Substitutions in a minibinder against a TfoX N-terminal domain-containing protein

The starting design is a 67-residue minibinder with two helices, modelled against a TfoX N-terminal domain-containing protein from Acetobacteraceae. All structures and binding changes described here come from computation, not from experiment.

Target sequence: MPVSRSFLELVLGMLAPLGPVPHRASFGGVALFHGERIFGIVTGDDRLFFRTDDATRPRFEAAGAEPFTYATRRQGGTRVVALSYSAPPETMFDDPDEFLEWARLGMAAAARAPATPKRKKKG

Starting binder sequence: QNFFQFFYKRARQRFQRMLEQIQRNYRRKLRRARRRGLSEEEEKAVKEEFEIKVNQAFDAMFLFSDQ

A model of the two together, with the target as the first chain:
């Protein structure tokens, strides 16, 4: 399912006080950028996840945020892998200051994360 | 474009293959560390490397688009 245009516009509108937020659609999701770093992911079904790390994860967990999980299939069963992205409770959309607090935590975690290496060209 | 669902499935399948390779490497490294009797700190470092690699693989889907 693609990300709905109306939801993406809502998210970008709520982020506007932080300045420009570049974004890129790929493979059914939208990545939100802080500089060259991804700090948020928008998915179908009107979901928004912010980057987390060890410094911010306790605040996300205390609020009941849902970690972004991905199921992989392997011989004999399904394995679940959790990514370092979490969705705060939907009540954040009702409070612009709270929304921006979550977004700033995502930006800080993204800035602390190891850079993703550029792909080498084939020989 | 006409087959949005197929496009999403192809990306998911590609990510799944990348994850399987990362998981195999992680399990291999963890088994070797335990056989050598490495410290809890060394085992934690192997787990942290796995987490970094998984997130880098996910982020790369948006950073380096295919043509």
């Amino acid at each position: 399912m693609p990300v709905s245009r109306s939801f993406l516009e809502l998210v970008l509108g709520m982020l506007a006080p932080l300045g420009p937020v570049p974004h890129r659609a790929s493979f059914g999701g939208v990545a939100l950028f802080h500089g060259e770093r991804i700090f948020g992911i928008v998915t179908g079904d009107d979901r928004l996840f912010f980057r987390t790390d060890d410094a911010t994860r306790p605040r996300f967990e205390a609020a009941g945020a849902e970690p972004f999980t991905y199921a992989t299939r392997r011989q004999g069963g399904t394995r679940v892998v959790a990514l370092s992205y979490s969705a705060p409770p939907e009540t954040m959309f009702d409070d612009p200051d709270e929304f921006l607090e979550w977004a700033r935590l995502g930006m800080a975690a993204a800035a602390r994360a190891p850079a993703t290496p550029k792909r080498k060209k084939k020989g | 474009q006409n087959f949005f669902q197929f496009f999403y499935k192809r990306a998911r399948q590609r990510f799944q293959r990348m994850l399987e390779q990362i998981q195999r490497n992680y399990r291999r490294k963890l088994r070797r560390a335990r056989r050598r009797g490495l410290s809890e700190e060394e085992e934690k470092a192997v787990k942290e490397e796995f987490e970094i690699k998984v997130n880098q693989a996910f982020d790369a889907m948006f950073l380096f688009s295919d043509q």

The binder's N-terminal loop and first helix lie against the target's Pro2, Phe27 and Tyr70. On the second helix, Phe58, Phe62 and Leu63 cover a largely nonpolar strand surface that includes the target's Ile38, Ile41 and Phe68. Nearby, the binder's Asn55 hydrogen-bonds to target Ser84, and its Asp59 forms a salt bridge with target Arg51. Each variant is made from, and compared with, the best design so far, called the parent.

1. Changing leucine 19 to tyrosine, in the first helix, is predicted to leave binding about the same. Leucine touches the target's Tyr70, and the larger ring also reaches Thr72 and Val81. The wider contact brings no evident benefit, and the parent is kept.

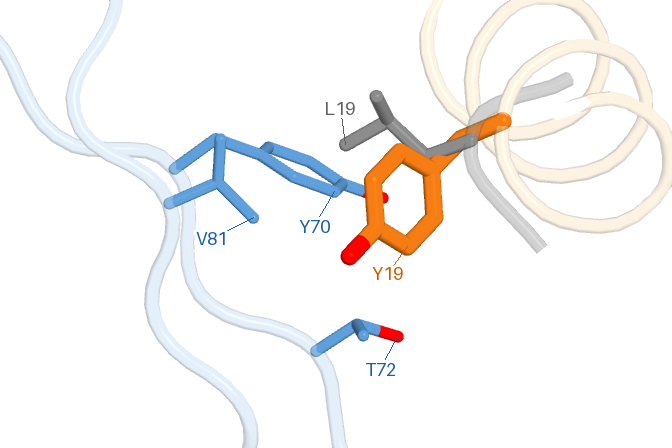
Leucine 19 to tyrosine beside target Tyr70, Thr72 and Val81, with the old side chain gray, the new one orange and target residues blue. Dashes in these pictures mark polar contacts in a single prediction; some don't hold up in repeat predictions, and the text doesn't count them.

2. Substituting arginine 12 to lysine, also in the first helix, makes little difference to predicted binding. Lysine keeps the positive charge and the contact with target Tyr70, and adds one with Phe27. Either long side chain appears to suit these rings, and Arg12 stays.

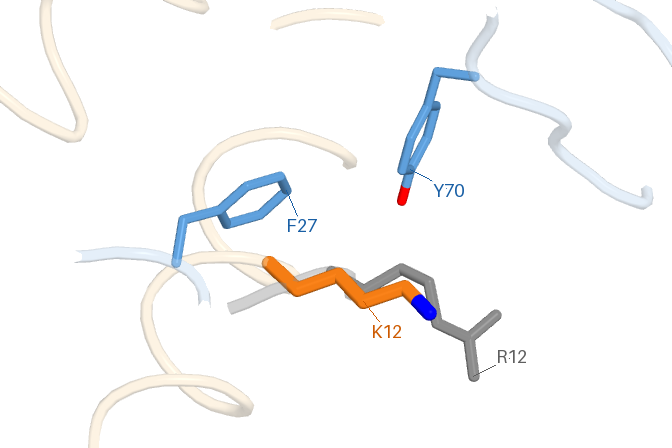
Arginine 12 to lysine, with target Phe27 and Tyr70.

3. The substitution of phenylalanine 3 to histidine, in the N-terminal loop, is predicted to strengthen binding. Phenylalanine has no persistent target contact, whereas histidine settles against the target's Phe49, Glu66 and Phe68. It hydrogen-bonds to Glu66 and Thr69, and its backbone pairs with that of Thr69. The binder's Phe4, Phe6 and Phe7 gain contacts too. A ring that can both donate and accept hydrogen bonds probably helps fasten the loop to this partly polar strand. This variant becomes the parent.

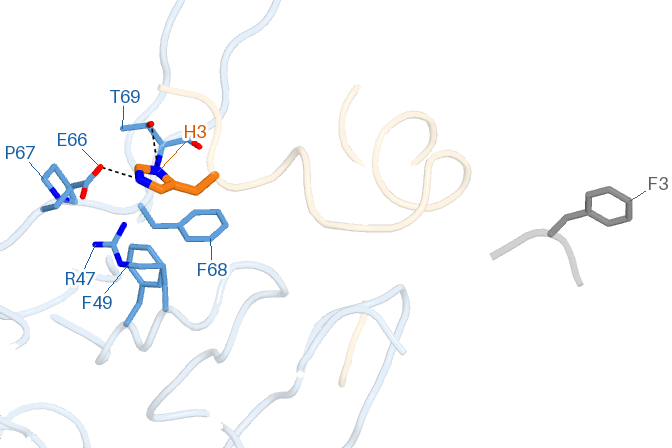
Phenylalanine 3 to histidine, with the old binder laid onto the new pose near target Phe49, Glu66, Phe68 and Thr69.

4. With phenylalanine 64 to tyrosine, in the C-terminal loop, predicted binding is essentially unchanged. Phenylalanine rests along the target's Thr116, Pro117 and Lys118. Tyrosine trades Thr116 for Arg119 and adds hydrogen bonds involving the backbone. These bonds to a loop near the target's end may merely replace bonds to water. Phe64 is retained.

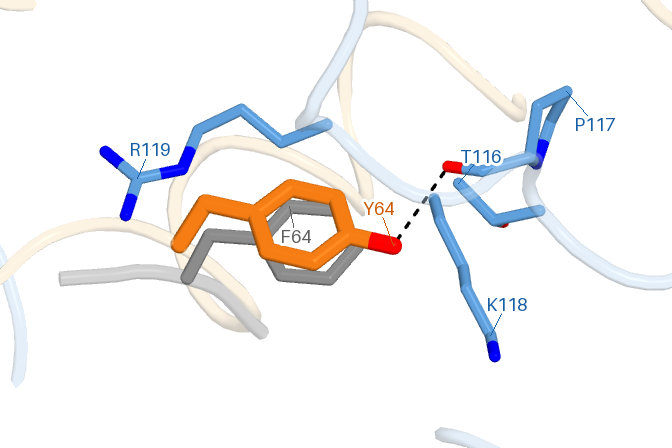
Phenylalanine 64 to tyrosine along target Thr116, Pro117, Lys118 and Arg119.

5. Changing tyrosine 8 to histidine, in the N-terminal loop, has no clear effect on predicted binding. The smaller ring loses touch with the target's Gly28 but still meets Phe27, and the backbone hydrogen bond to Phe27 survives. That bond does not call for any particular side chain, which may explain the tolerance. The parent stands.

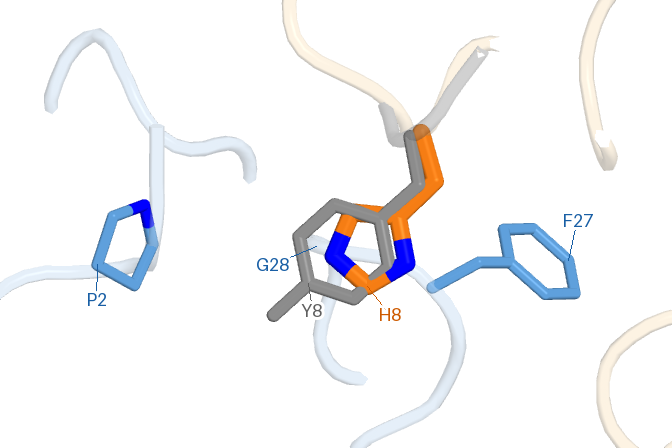
Tyrosine 8 to histidine, with target Pro2, Phe27 and Gly28.

6. A variant combining leucine 19 to methionine with phenylalanine 64 to tyrosine is predicted to bind about as well as the parent. Methionine, another nonpolar chain, keeps leucine's contacts with target Tyr70 and Val81. Tyr64 stays against target Pro117 and Lys118 and hydrogen-bonds to the Thr116 backbone. Elsewhere, the binder's Gln16 loses its hydrogen bond to target Tyr70. Neither substitution is kept here.

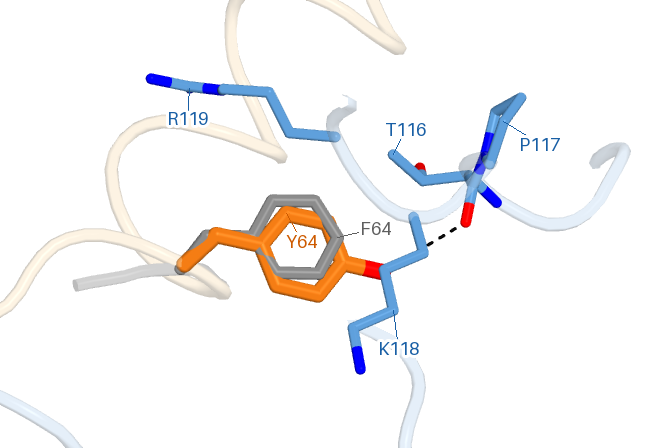
Phenylalanine 64 to tyrosine beside the target segment from Thr116 to Arg119.

7. Together, histidine 3 to leucine and phenylalanine 62 to glutamate are predicted to weaken binding greatly. The variant cannot be placed reliably on the target, so its contacts are unknown. Leucine cannot make the side-chain hydrogen bonds of His3. Glutamate puts a charge where the ring of Phe62 covers the target's Ser26, Gly29, Val30, Ala31, Ile38 and Ile41, a mostly nonpolar surface. Either change could be responsible, and both are discarded.

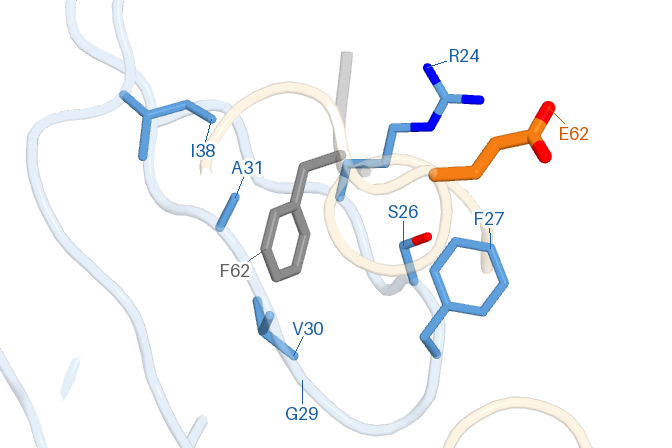
Phenylalanine 62 to glutamate, with the variant laid onto the earlier design's pose near target Ser26, Val30, Ala31 and Ile38.

8. Pairing asparagine 2 to serine with tyrosine 8 to serine leaves predicted binding much as it was. Ser2 still touches the target's Ala71 but lacks asparagine's hydrogen bond to its backbone. Ser8 keeps both the contact and the backbone bond with target Phe27, again suggesting that a ring is dispensable at position 8. The parent is unchanged.

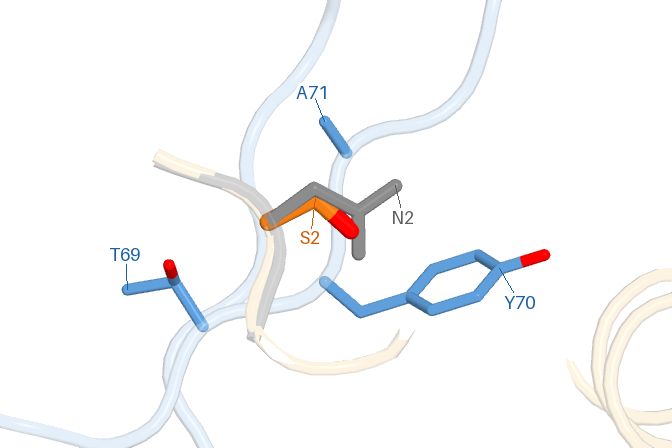
Asparagine 2 to serine, with target Thr69, Tyr70 and Ala71.

9. Changing glutamine 16 to leucine, in the first helix, is predicted to weaken binding. A hydrogen bond to the target's Tyr70 gives way to a nonpolar contact, and the binder's Asn2 loses its bond to target Ala71. Each bond is also lost without evident cost in an earlier variant (6 and 8, respectively), so the contacts do not readily explain the result. Gln16 remains.

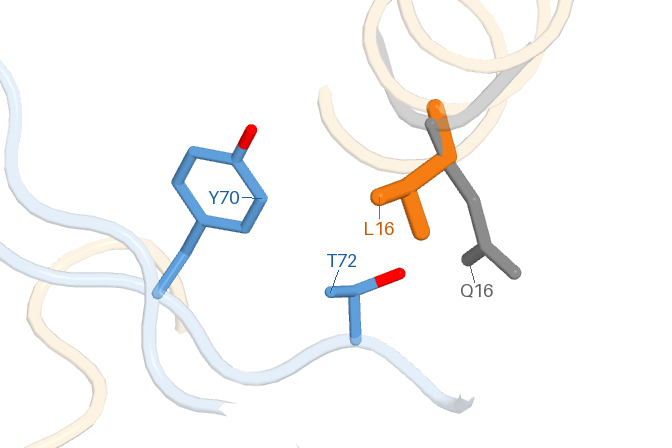
Glutamine 16 to leucine near target Tyr70 and Thr72.

10. Weaker binding is predicted for glutamate 48 to proline. Glutamate lies close to the like-charged Asp54 of the target, while proline makes no lasting contact. Removing a repulsion would ordinarily help, but proline lacks the backbone hydrogen that a helix needs and probably disturbs the second helix. The substitution is dropped.

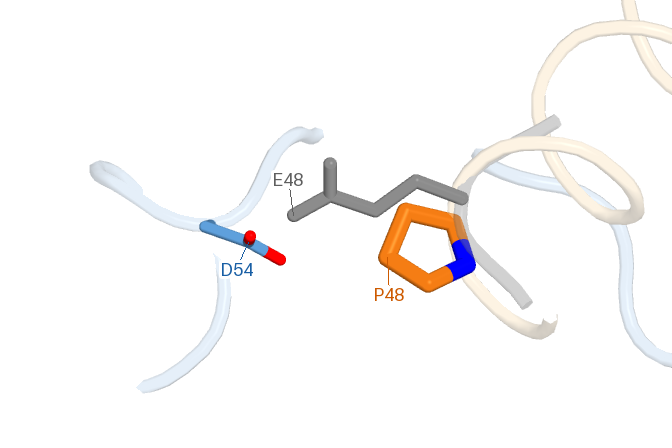
Glutamate 48 to proline, with target Asp54.

11. The combination of tyrosine 8 to lysine and phenylalanine 62 to leucine is predicted to weaken binding. Lys8 preserves the interactions with target Phe27. Leu62, however, retains only target Ile38 from the surface that phenylalanine covers, and its backbone bonds to Ser26 in place of Arg24. The binder's Phe7, Gln56 and Met61 also lose contacts. Given the tolerance of position 8, the smaller side chain at 62 is the likelier cause, though it is not tested alone. Neither change is carried forward.

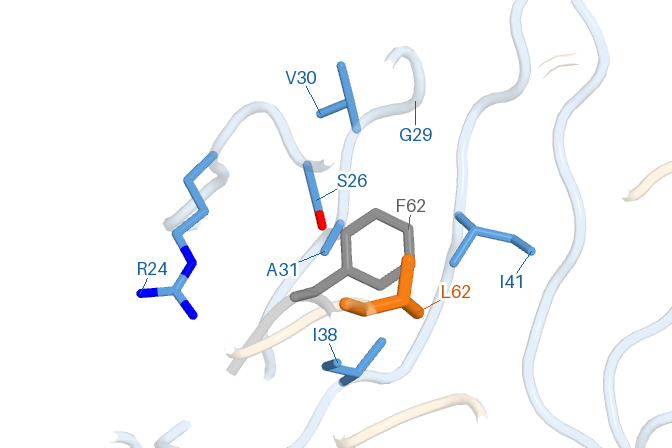
Phenylalanine 62 to leucine among target Arg24, Ser26, Ala31, Ile38 and Ile41.

12. Predicted binding holds roughly level with alanine 11 to glutamate and phenylalanine 15 to methionine, both in the first helix. Glu11 touches the target's Phe27 as alanine does, while Met15 gives up the ring's contact with target Tyr70. The binder's Gln23 and Phe50 pick up contacts with target Thr72 and Val81, respectively, which may offset that loss and the lapse of hydrogen bonds from its Asn2 and Gln16. The parent is kept.

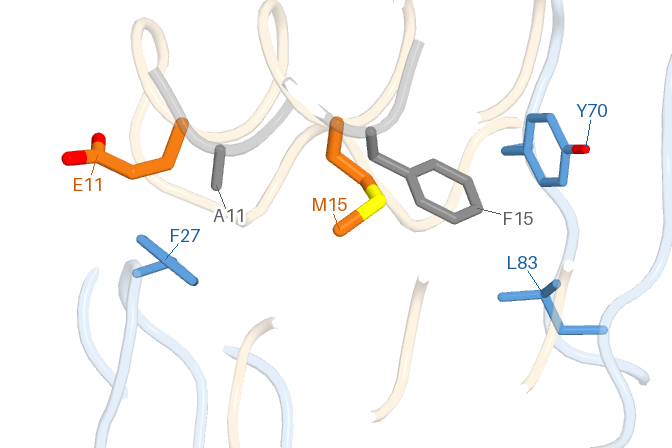
Alanine 11 to glutamate and phenylalanine 15 to methionine, with target Phe27, Tyr70 and Leu83.

13. Changing phenylalanine 58 to serine, in the second helix, is predicted to weaken binding sharply. In the parent, the ring sits among the target's Ile41, Phe68, Leu83 and Tyr85. The variant has no dependable modelled position on the target. A small polar side chain would leave this hydrophobic patch uncovered, which suggests that Phe58 is an anchor, and it stays.

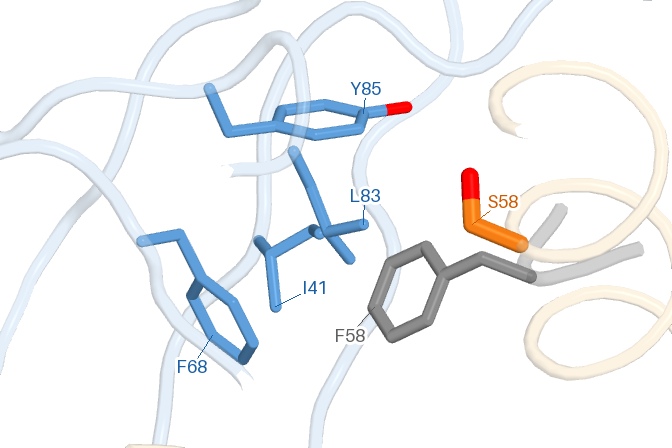
Phenylalanine 58 to serine amid target Ile41, Phe68, Leu83 and Tyr85.

14. Phenylalanine 4 to methionine together with asparagine 55 to aspartate is predicted to strengthen binding. In the N-terminal loop, Met4 keeps the contacts with target Phe68 and Tyr70. On the second helix, Asp55 keeps the hydrogen bonds to target Ser84 and turns a simple contact with Arg51 into a salt bridge. The charge pairing is a plausible source of the gain, but neither substitution is tested separately. Both pass into the new parent.

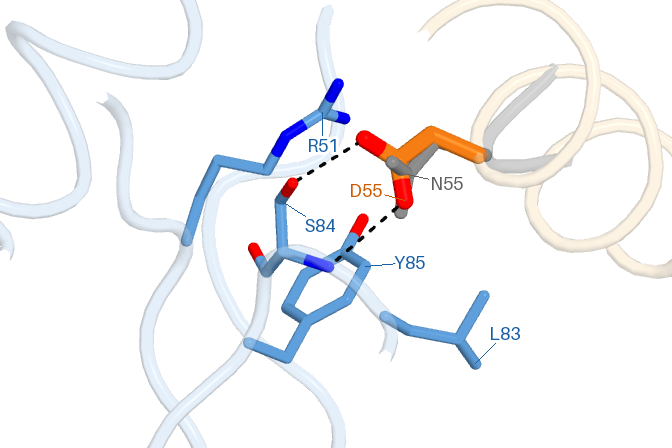
Asparagine 55 to aspartate, with target Arg51, Leu83, Ser84 and Tyr85.

15. Reverting histidine 3 to phenylalanine is predicted to weaken binding. This time phenylalanine occupies the site, touching the target's Arg47, Phe49, Glu66 and Phe68 and keeping the backbone pairing with Thr69. It cannot reproduce histidine's side-chain hydrogen bonds to Glu66 and Thr69. Read with variant 3, this points to the polar ring atoms as the advantage of His3, which is retained.

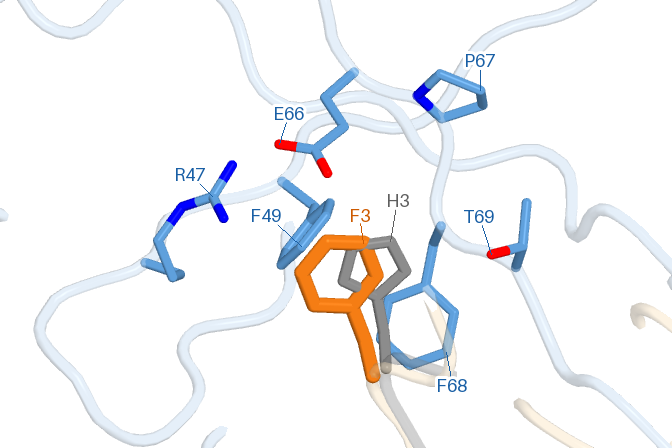
Histidine 3 to phenylalanine near target Arg47, Phe49, Glu66, Phe68 and Thr69.

16. Stronger binding is predicted when glutamine 16 to lysine accompanies leucine 19 to methionine. In this parent, Gln16 hydrogen-bonds to the target's Tyr70 and Thr72, whereas lysine only grazes Tyr70. Met19 extends leucine's contact with Tyr70 to target Val81, which the binder's Phe50 now also meets. Better coverage of Val81 may help, but variant 6 also has Met19 and the Phe50 contact without improving. The contacts therefore leave the gain unexplained, and neither substitution can be credited alone. The variant becomes the parent.

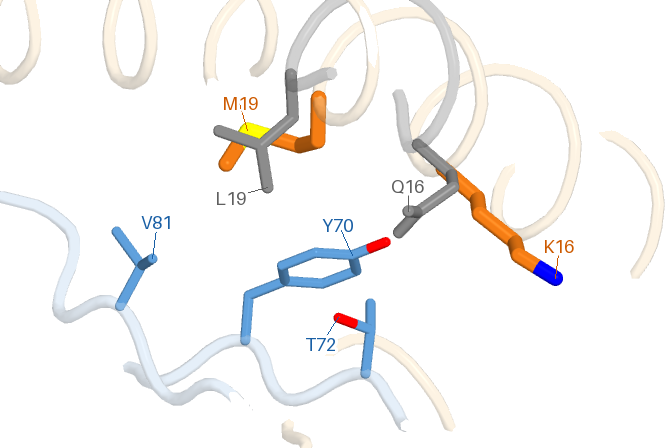
Leucine 19 to methionine and glutamine 16 to lysine, with target Tyr70, Thr72 and Val81.

17. Combining tyrosine 8 to serine with phenylalanine 62 to isoleucine is predicted to weaken binding severely. Ser8 loses the backbone bond to target Phe27 and makes only glancing contact with it. Ile62 touches just target Ile38 and loses the backbone bond to Arg24, while the binder's Met19 and Val54 part from target Val81. Since Ser8 is tolerated in variant 8, the likelier cause is that a short, branched side chain cannot replace the flat ring at 62. Both substitutions are discarded.

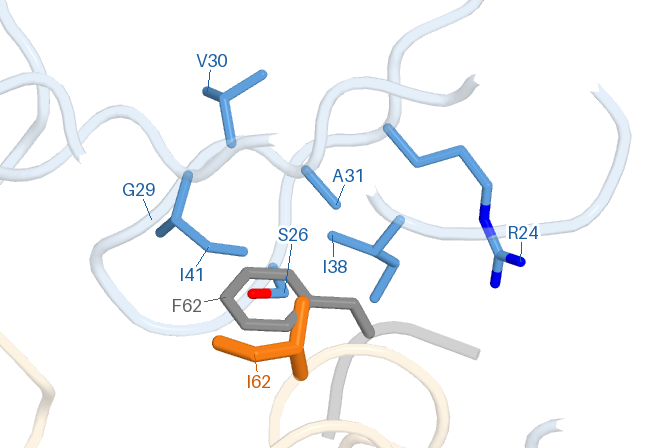
Phenylalanine 62 to isoleucine among target Arg24, Ser26, Ala31, Ile38 and Ile41.

The best design overall is variant 16, which carries His3, Met4, Lys16, Met19 and Asp55. It is predicted to bind far more strongly than the starting design, and its interface is modelled with confidence.

Final binder sequence: QNHMQFFYKRARQRFKRMMEQIQRNYRRKLRRARRRGLSEEEEKAVKEEFEIKVDQAFDAMFLFSDQ

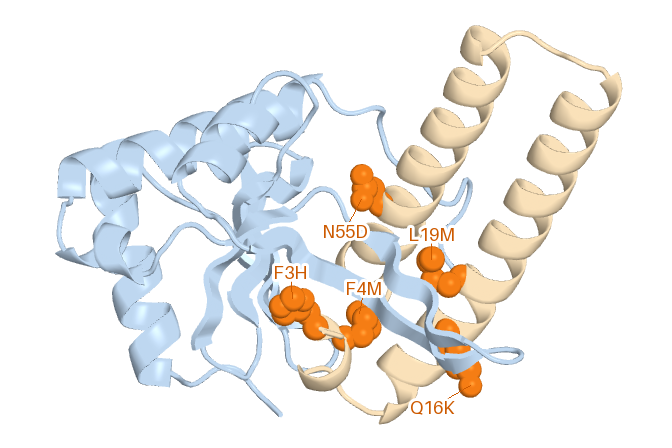
The whole final complex, with the target pale blue, the binder pale orange and the side chains that differ from the start as orange spheres.

For this target, the predictions favor large aromatic side chains at binder positions 58 and 62, covering the nonpolar strand surface around the target's Ile38, Ile41, Phe68 and Tyr85. The evidence is direct for Phe58 and indirect for Phe62, which is only changed alongside other residues. At position 3 they favor histidine, whose ring can hydrogen-bond to target Glu66 and Thr69. The preferred design also sets Asp55 and Asp59 against target Arg51 and keeps nonpolar chains at positions 4 and 19 beside target Tyr70. Asp55 with Met4, and Lys16 with Met19, are supported only as pairs.

Positions 2, 8, 11, 12, 15 and 64 appear more forgiving, and the backbone bond from position 8 to target Phe27 seems to matter more than its side chain. The predictions argue against a small polar residue at 58, aliphatic or charged replacements at 62, a purely nonpolar residue at 3, leucine at 16, and proline at 48 within the second helix.